A tyrosine on a helix, with an arginine as its neighbor, marked the site on the target, a DUF2249 domain-containing protein from Oxalobacteraceae. The binder was an antibody Fv, numbered here sequentially along each chain. Every structure and binding outcome below came from computational prediction, not from measurement.

Target sequence: MRTSTPADDPLQWPATLLDVGGLEAPEPMVRILEALDTLPERGSLRVLIDREPHPLYRVLERYEFRHRTCPTGDGRYELLIWQVPLSSAA

Starting design: VH: EVQLQQSGPELVKPGASVKMSCKASGYLFTWLRMHWVKQKPGQGLEWIGYIDPRKDTTKYNEKFKGKATLTSDKSSSTAYMELSSLASEDSAVYYCARGRLSDALDYWGQGTLVTVSA VL: NIMMTQSPSSLAVSAGEKVTMSCKSSQSLYDAGDKINYLAWYQQKPGQSPKLLIYWASYRDSGVPDRFTGSGSGTDFTLTISSVQAEDLAVYYCHQSLSPHTFGGGTKLEIK

Computed backbone of the complex, before any changes:
């Protein structure tokens, strides 16, 4: 089921901030998944990371997370991760 | 602090059913899967299945389909397993364990001992 | 069905010695898309519930001592305890989570 209200727009949900810049692989992925383990249902994770994390995207898909990745102006990337809520009462 | 508190030991007769509980605290119950694992006395670990409380969906080891039924109650943060048509081979300790997104089982309950005795 | 075979089934060593134990799977546990080996190790001390030690073949869970090291890839995995201590008396289980979940038969470690 879909909702169209602004409160159900994942891009408007509260974001937990995580900076994994300067960390060597695979520590960024470990930190990201640990943060996702505790993400609230209508929350998101905003990540600053040095390289686009292509291996992470397959893990996100496996657990039905959605993401949006944008380059920053300084050669890094900003990643927003969320999970679409199941319709309501379940 | 994450805790999984399981219900107490059960002594049951062959052919009966038993339903045990696993109460979770210290995290959002609906966010992670709850797994169940069997261990017969002096033997290894055997995966039974999991429930995803967010979706109210389950996955079972084929060996336990028809034997185990997994349910949950979101309002009490409690997972349940019911074992039916009990026989002597069902005598075991049954653990609940929380599954992380890494698929690792990072917190385990203390176990529920089930003894099937004629 | 992915079968998991652990060896040896048991061993006894003196405190301070290095221990290695093997876990082999009937199919590769490596997913090329995410570059993860879906293998974990658990420690079960007498009378206790299992405790997670290692996930993704080589990553120690929080609070696990540095003497525990997981290694390997594909079908062959090793747990190493670099300097065994008395409290390491336990059965150690490997666990695959690629499809869907299987435990190995365990390796029992005794300390002399």
């Amino acid at each position: 089921m879909r909702t169209s209200t602004p409160a159900d727009d994942p891009l408007q949900w509260p974001a937990t901030l995580l900076d994994v810049g300067g960390l060597e692989a695979p520590e960024p992925m470990v930190r990201i998944l640990e943060a996702l383990d505790t993400l609230p249902e209508r929350g998101s994770l905003r990540v600053l990371i040095d390289r686009e994390p292509h291996p992470l995207y397959r893990v996100l898909e496996r657990y039905e997370f959605r993401h949006r990745t944008c380059p920053t102006g300084d050669g890094r990337y900003e990643l927003l991760i969320w999970q679409v809520p199941l319709s309501s009462a379940a | 602090e994450v805790q999984l508190q399981q219900s107490g030991p059960e002594l049951v007769k062959p052919g009966a059913s038993v339903k045990m509980s696993c109460k979770a605290s210290g995290y959002l119950f609906t966010w992670l899967r709850m797994h169940w694992v069997k261990q017969k006395p002096g033997q290894g670990l055997e995966w039974i299945g999991y429930i995803d409380p967010r979706k109210d969906t389950t996955k079972y080891n084929e060996k336990f389909k028809g034997k185990a039924t997994l349910t949950s109650d979101k309002s009490s943060s409690t997972a349940y397993m019911e074992l039916s048509s009990l026989a002597s081979e069902d005598s075991a300790v049954y653990y609940c364990a929380r599954g992380r997104l890494s698929d690792a089982l990072d917190y385990w309950g203390q176990g529920t001992l089930v003894t099937v005795s004629a | 069905n992915i079968m998991m075979t652990q060896s040896p089934s048991s061993l006894a060593v003196s405190a301070g010695e290095k221990v290695t134990m093997s876990c082999k799977s009937s199919q590769s546990l490596y997913d090329a898309g995410d570059k993860i080996n879906y293998l974990a190790w658990y420690q079960q001390k007498p009378g206790q519930s299992p405790k997670l030690l290692i996930y993704w073949a080589s990553y120690r869970d929080s609070g696990v001592p540095d003497r525990f090291t997981g290694s390997g890839s594909g079908t062959d995995f090793t747990l190493t305890i670099s300097s065994v201590q008395a409290e390491d008396l336990a059965v150690y289980y490997c666990h695959q989570s690629l499809s869907p979940h299987t435990f190995g038969g365990g390796t029992k470690l005794e300390i002399k």

In the starting model, the heavy chain lay against the target's Tyr63, Leu36, Asp37, Phe65 and the stretch from Gln83 to Leu86. The light chain covered the target's Pro26 to Leu33 and Pro55 to Arg62. This design served as the first lead.

## Trial 1: light-chain Ser97Trp

Ser97Trp, in CDR-L3, was predicted to be tolerated, with no real change. The serine's backbone had hydrogen-bonded to the target's Arg62, whereas the tryptophan found no lasting partner. New contacts elsewhere, including a salt bridge from heavy-chain Arg54 to the target's Glu64, may have offset the loss. The starting design remained the current lead.

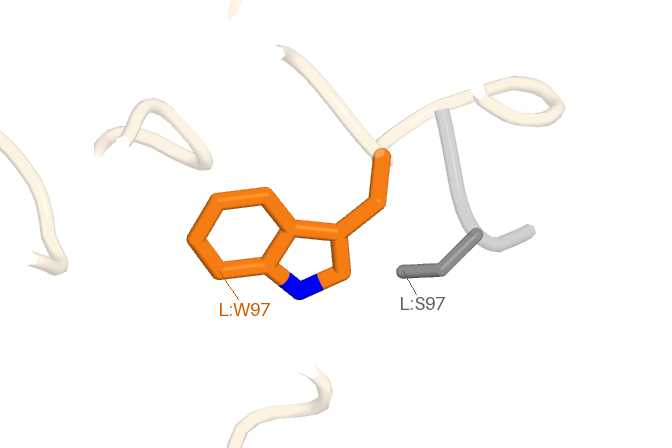
Light-chain Ser97Trp, with the old side chain in gray and the new in orange; target residues, blue in these close-ups, are too distant to be drawn here. Only one of the repeated predictions is pictured each time, with dashes for its possible hydrogen bonds; the description keeps to bonds found in a majority of the models.

## Trial 2: light-chain Gly33Arg

In CDR-L1, Gly33Arg was computed to be unfavorable. The glycine had only grazed the target's Pro55 and Arg58, and the variant could not be placed reliably. A long, positive side chain may have been repelled by Arg58, or the loop may have needed glycine's flexibility. The edit was dropped.

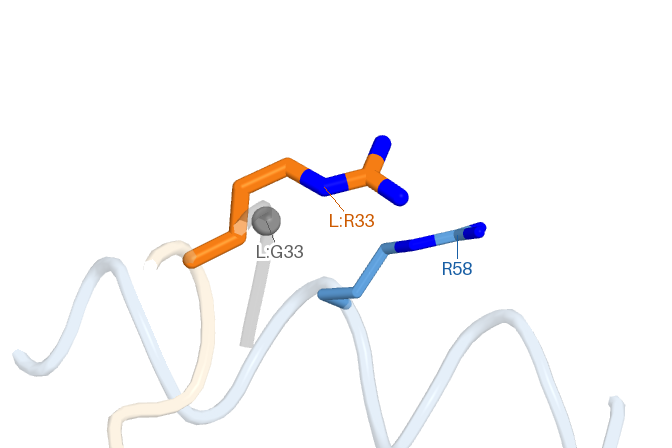
Light-chain Gly33Arg beside the target's Arg58.

## Trial 3: light-chain Asp34Tyr

The neighboring edit, Asp34Tyr, was predicted to be damaging. The aspartate had rested against the target's Val59, but with tyrosine the binding arrangement became uncertain. Possibly the rigid aromatic ring had no room against this helix. Aspartate stayed.

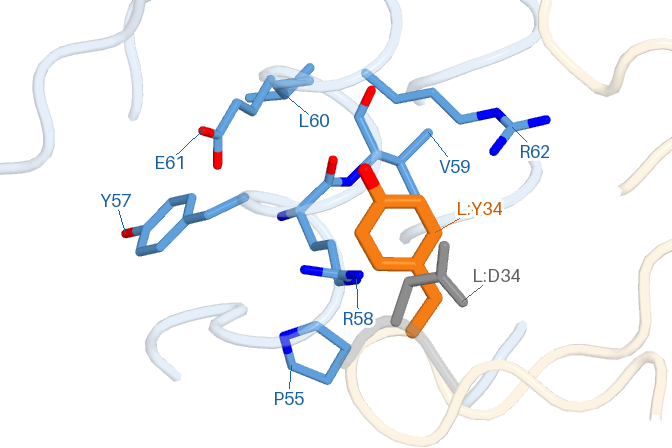
Light-chain Asp34Tyr, laid onto the earlier design's pose, with the target's Pro55 and Tyr57 through Arg62.

## Trial 4: heavy-chain Leu101Ala

Leu101Ala, in CDR-H3, was predicted to be severely damaging. The leucine had nestled among the target's Leu36, Asp37, Tyr63 and Phe65, with its backbone hydrogen-bonded to Asp37 and Tyr63. The alanine variant gave no trustworthy complex, probably because a methyl group left this largely hydrophobic pocket unfilled. Leucine was retained.

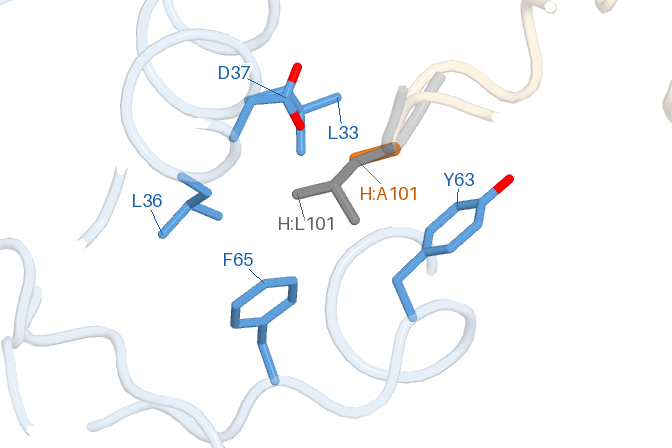
Heavy-chain Leu101Ala among the target's Leu33, Leu36, Asp37, Tyr63 and Phe65.

## Trial 5: light-chain Tyr38Phe

The CDR-L1 edit Tyr38Phe was computed to be strongly unfavorable. The tyrosine had lain against the target's Arg62, and without its hydroxyl the model found no dependable placement. Since phenylalanine keeps the ring, that contact did not explain so large a loss; the hydroxyl may have supported the loop or suited the polar surroundings. The current lead stood.

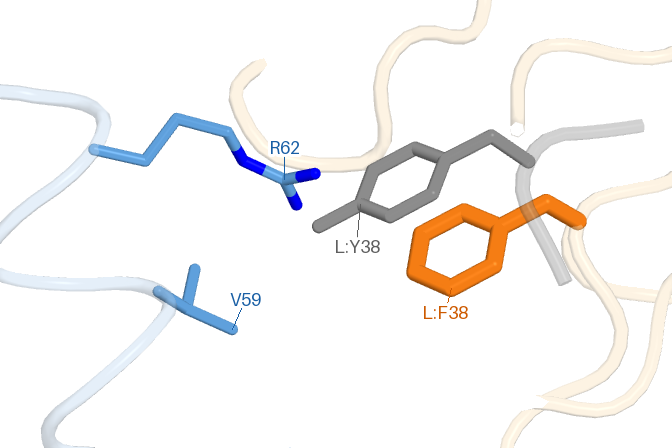
Light-chain Tyr38Phe near the target's Val59 and Arg62.

## Trial 6: heavy-chain Lys55Met

Lys55Met, in CDR-H2, was predicted to be damaging. The lysine had touched the target's Leu86 and formed a salt bridge with Glu64, while the variant's position was left in doubt. Methionine has similar reach but no amino group, which suggested that charge or hydrogen bonding mattered here. The edit was set aside.

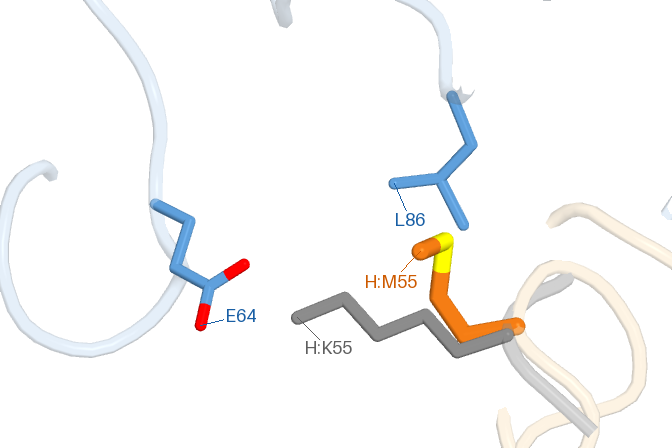
Heavy-chain Lys55Met, laid onto the earlier design's pose, with the target's Glu64 and Leu86.

## Trial 7: light-chain Asp34Ser

Back in CDR-L1, Asp34Ser was predicted to be highly advantageous. Where the aspartate had met the target's Val59, the serine leaned on Arg58. A backbone hydrogen bond to the target's Tyr63 also passed from heavy-chain Leu101 to Arg100. A small polar residue may have let the loop settle more easily, though these modest shifts hardly explained the size of the gain. This variant became the current lead.

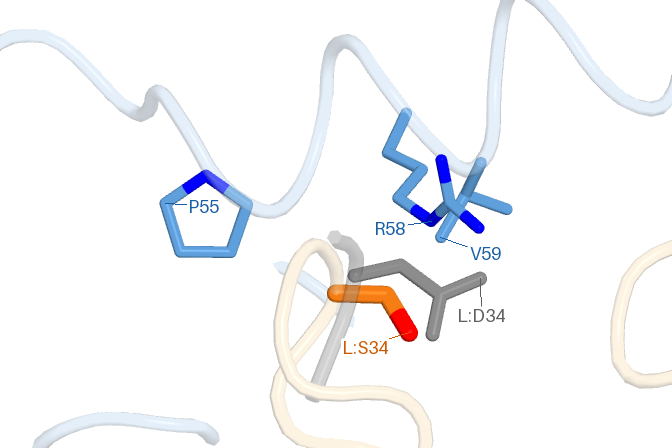
Light-chain Asp34Ser with the target's Pro55, Arg58 and Val59.

## Trial 8: heavy-chain Trp31Arg

Trp31Arg, in CDR-H1, was computed to be favorable. The arginine kept the tryptophan's hydrogen bond to the target's Leu36 backbone and its packing against Leu39, Phe65 and Gln83. It gave up contact with Asp37 but added hydrogen bonds to Gln83 and the Leu39 backbone. Its guanidinium group, rich in donors, plausibly suited the carbonyls exposed at the helix end. Nearby, heavy-chain Arg54 gained a salt bridge to the target's Glu64. The edit was carried forward.

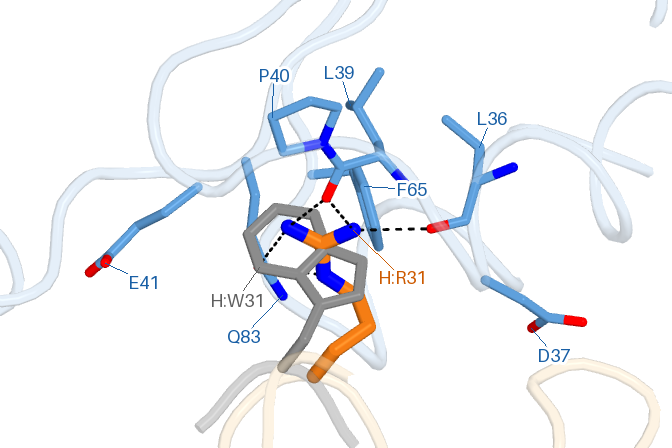
Heavy-chain Trp31Arg amid the target's Leu36, Asp37, Leu39, Pro40, Glu41, Phe65 and Gln83.

## Trial 9: light-chain Ser34Glu

Ser34Glu was predicted to be tolerated, on a par with the current lead. The serine by now only skimmed the target, while the glutamate reached Val59 and formed a salt bridge with Arg62. Negative charge alone was therefore unlikely to have been aspartate's drawback; glutamate's extra reach may have placed that charge better. Serine was kept.

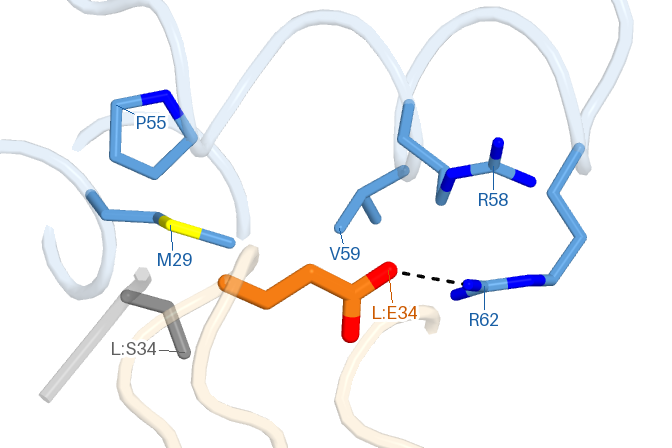
Light-chain Ser34Glu with the target's Met29, Pro55, Arg58, Val59 and Arg62.

## Trial 10: heavy-chain Leu101Val

Leu101Val was computed to be unfavorable. Valine preserved the backbone hydrogen bond to the target's Asp37 and the packing against Tyr63 and Phe65, but no longer reached Leu33 or Leu36. Together with the larger predicted loss for alanine, this suggested that the pocket needed leucine's full length. The current lead was unchanged.

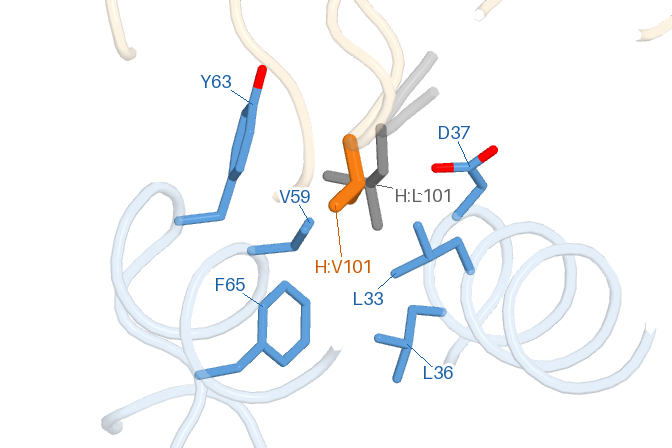
Heavy-chain Leu101Val among the target's Leu33, Leu36, Asp37, Val59, Tyr63 and Phe65.

## Trial 11: heavy-chain Thr30Ile

In CDR-H1, Thr30Ile was predicted to be neutral. The threonine's contact with the target's Leu86 gave way to a faint brush with Glu41, and heavy-chain Arg31 traded a backbone partner on the target, Leu36, for Pro40. This peripheral position seemed to gain nothing from added hydrophobicity, and threonine remained.

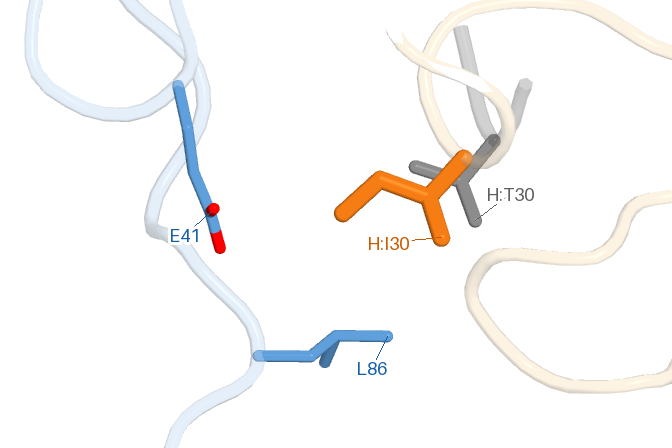
Heavy-chain Thr30Ile with the target's Glu41 and Leu86.

## Trial 12: heavy-chain Leu32Thr

Leu32Thr, in the same loop, was predicted to be damaging. The leucine had scarcely met the target's Asp37, whereas the threonine packed against Tyr63. Added contact could not account for a poorer result, so the leucine may have been bracing the loop from within. The edit was not adopted.

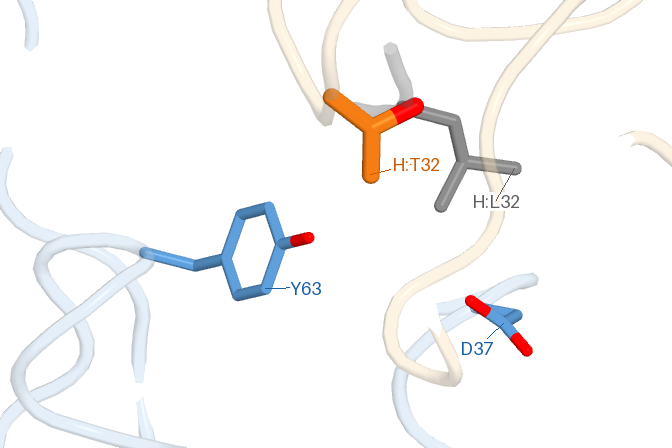
Heavy-chain Leu32Thr near the target's Asp37 and Tyr63.

## Trial 13: heavy-chain Arg54Asn

The CDR-H2 edit Arg54Asn was predicted to be tolerated, with little net effect. The arginine had formed a salt bridge with the target's Glu64 and hydrogen bonds to Gln83 and the Val84 backbone. The shorter asparagine merely grazed the stretch from Gln83 to Leu86. Fresh contacts from heavy-chain Leu28, Arg31 and Leu32 may have compensated. Arginine stayed in the current lead.

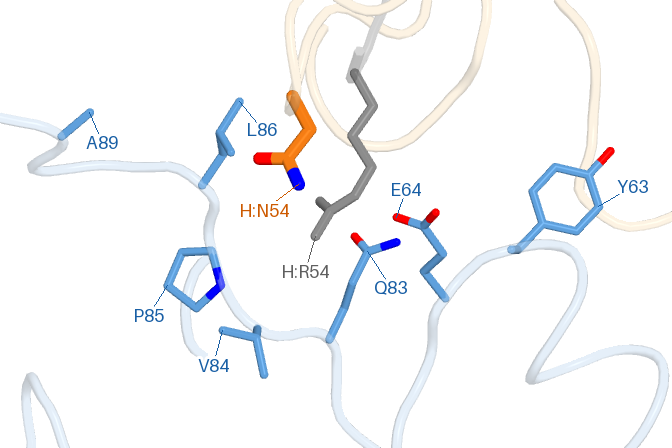
Heavy-chain Arg54Asn with the target's Tyr63, Glu64, Gln83 through Leu86, and Ala89.

## Trial 14: light-chain Asp31Ile

Asp31Ile, in CDR-L1, was computed to be favorable. The aspartate's salt bridge to the target's Arg58 disappeared, and the isoleucine had no consistent contact. Meanwhile, heavy-chain Lys55 exchanged its salt bridge with the target's Glu64 for a hydrogen bond to the Arg62 backbone. The contacts left the gain unexplained, although a change in loop shape was possible. The variant took over as the current lead.

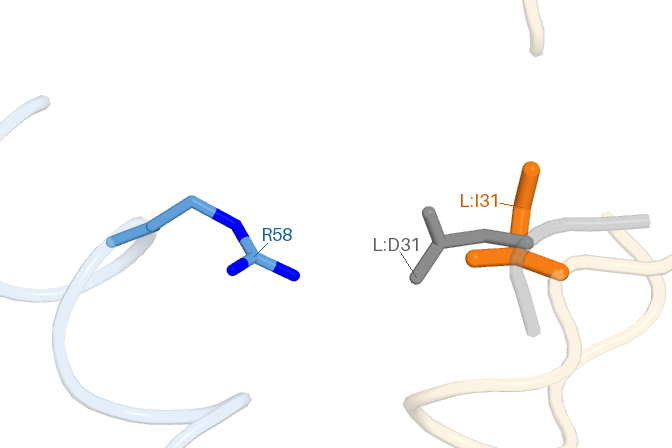
Light-chain Asp31Ile beside the target's Arg58.

## Trial 15: heavy-chain Asp103Arg

In CDR-H3, Asp103Arg was predicted to be tolerated, making no clear difference. The aspartate, paired with the target's Arg62 at the start, now had only marginal contact with Tyr63. The arginine put a like charge near Arg62 without apparent cost, perhaps because water screened the repulsion. The edit was left out.

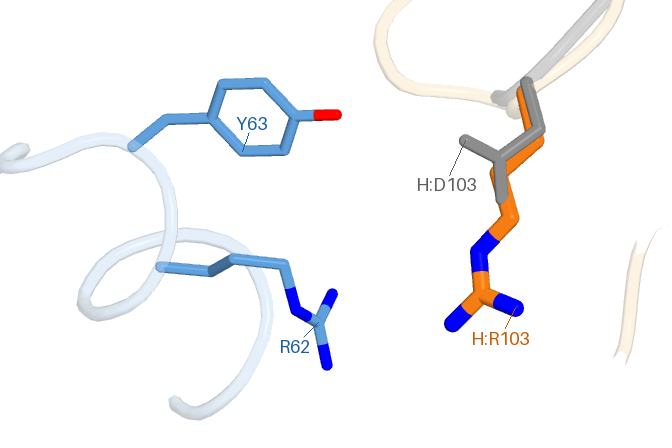
Heavy-chain Asp103Arg near the target's Arg62 and Tyr63.

## The final design and the target's preferences

The best design combined heavy-chain Trp31Arg with light-chain Asp31Ile and Asp34Ser. It was predicted to be strongly advantageous over the start, and its interface was modelled with confidence.

Final design: VH: EVQLQQSGPELVKPGASVKMSCKASGYLFTRLRMHWVKQKPGQGLEWIGYIDPRKDTTKYNEKFKGKATLTSDKSSSTAYMELSSLASEDSAVYYCARGRLSDALDYWGQGTLVTVSA VL: NIMMTQSPSSLAVSAGEKVTMSCKSSQSLYIAGSKINYLAWYQQKPGQSPKLLIYWASYRDSGVPDRFTGSGSGTDFTLTISSVQAEDLAVYYCHQSLSPHTFGGGTKLEIK

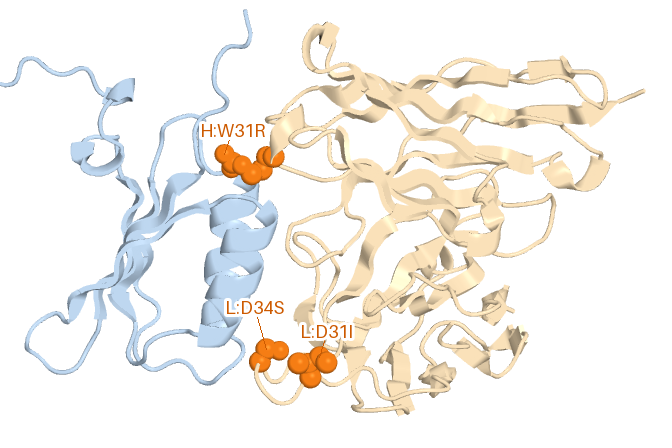
The whole final complex, with the target in pale blue, the binder in pale orange and the side chains that differ from the start as orange spheres.

The predictions favored a leucine-sized hydrophobic anchor at heavy-chain 101, filling the pocket of the target's Leu33, Leu36, Tyr63 and Phe65. Beside it, they favored a long hydrogen-bond donor, arginine, at heavy-chain 31, facing the target's Gln83 and the backbone of Leu36 and Leu39. Lysine was preferred at heavy-chain 55, leucine at heavy-chain 32 and tyrosine at light-chain 38. Light-chain Ile36, Trp56 and Tyr59 covered the target's hydrophobic patch of Pro26, Met29, Val30 and Leu33, but were never varied.

In CDR-L1, the predictions favored isoleucine over aspartate at 31, and serine or glutamate at 34. They argued against shortening the anchor, removing the light-chain Tyr38 hydroxyl or the heavy-chain Lys55 amino group, and placing arginine at light-chain 33 or tyrosine at light-chain 34. Salt bridges were a poor guide on their own, since they came and went without a matching change in predicted binding.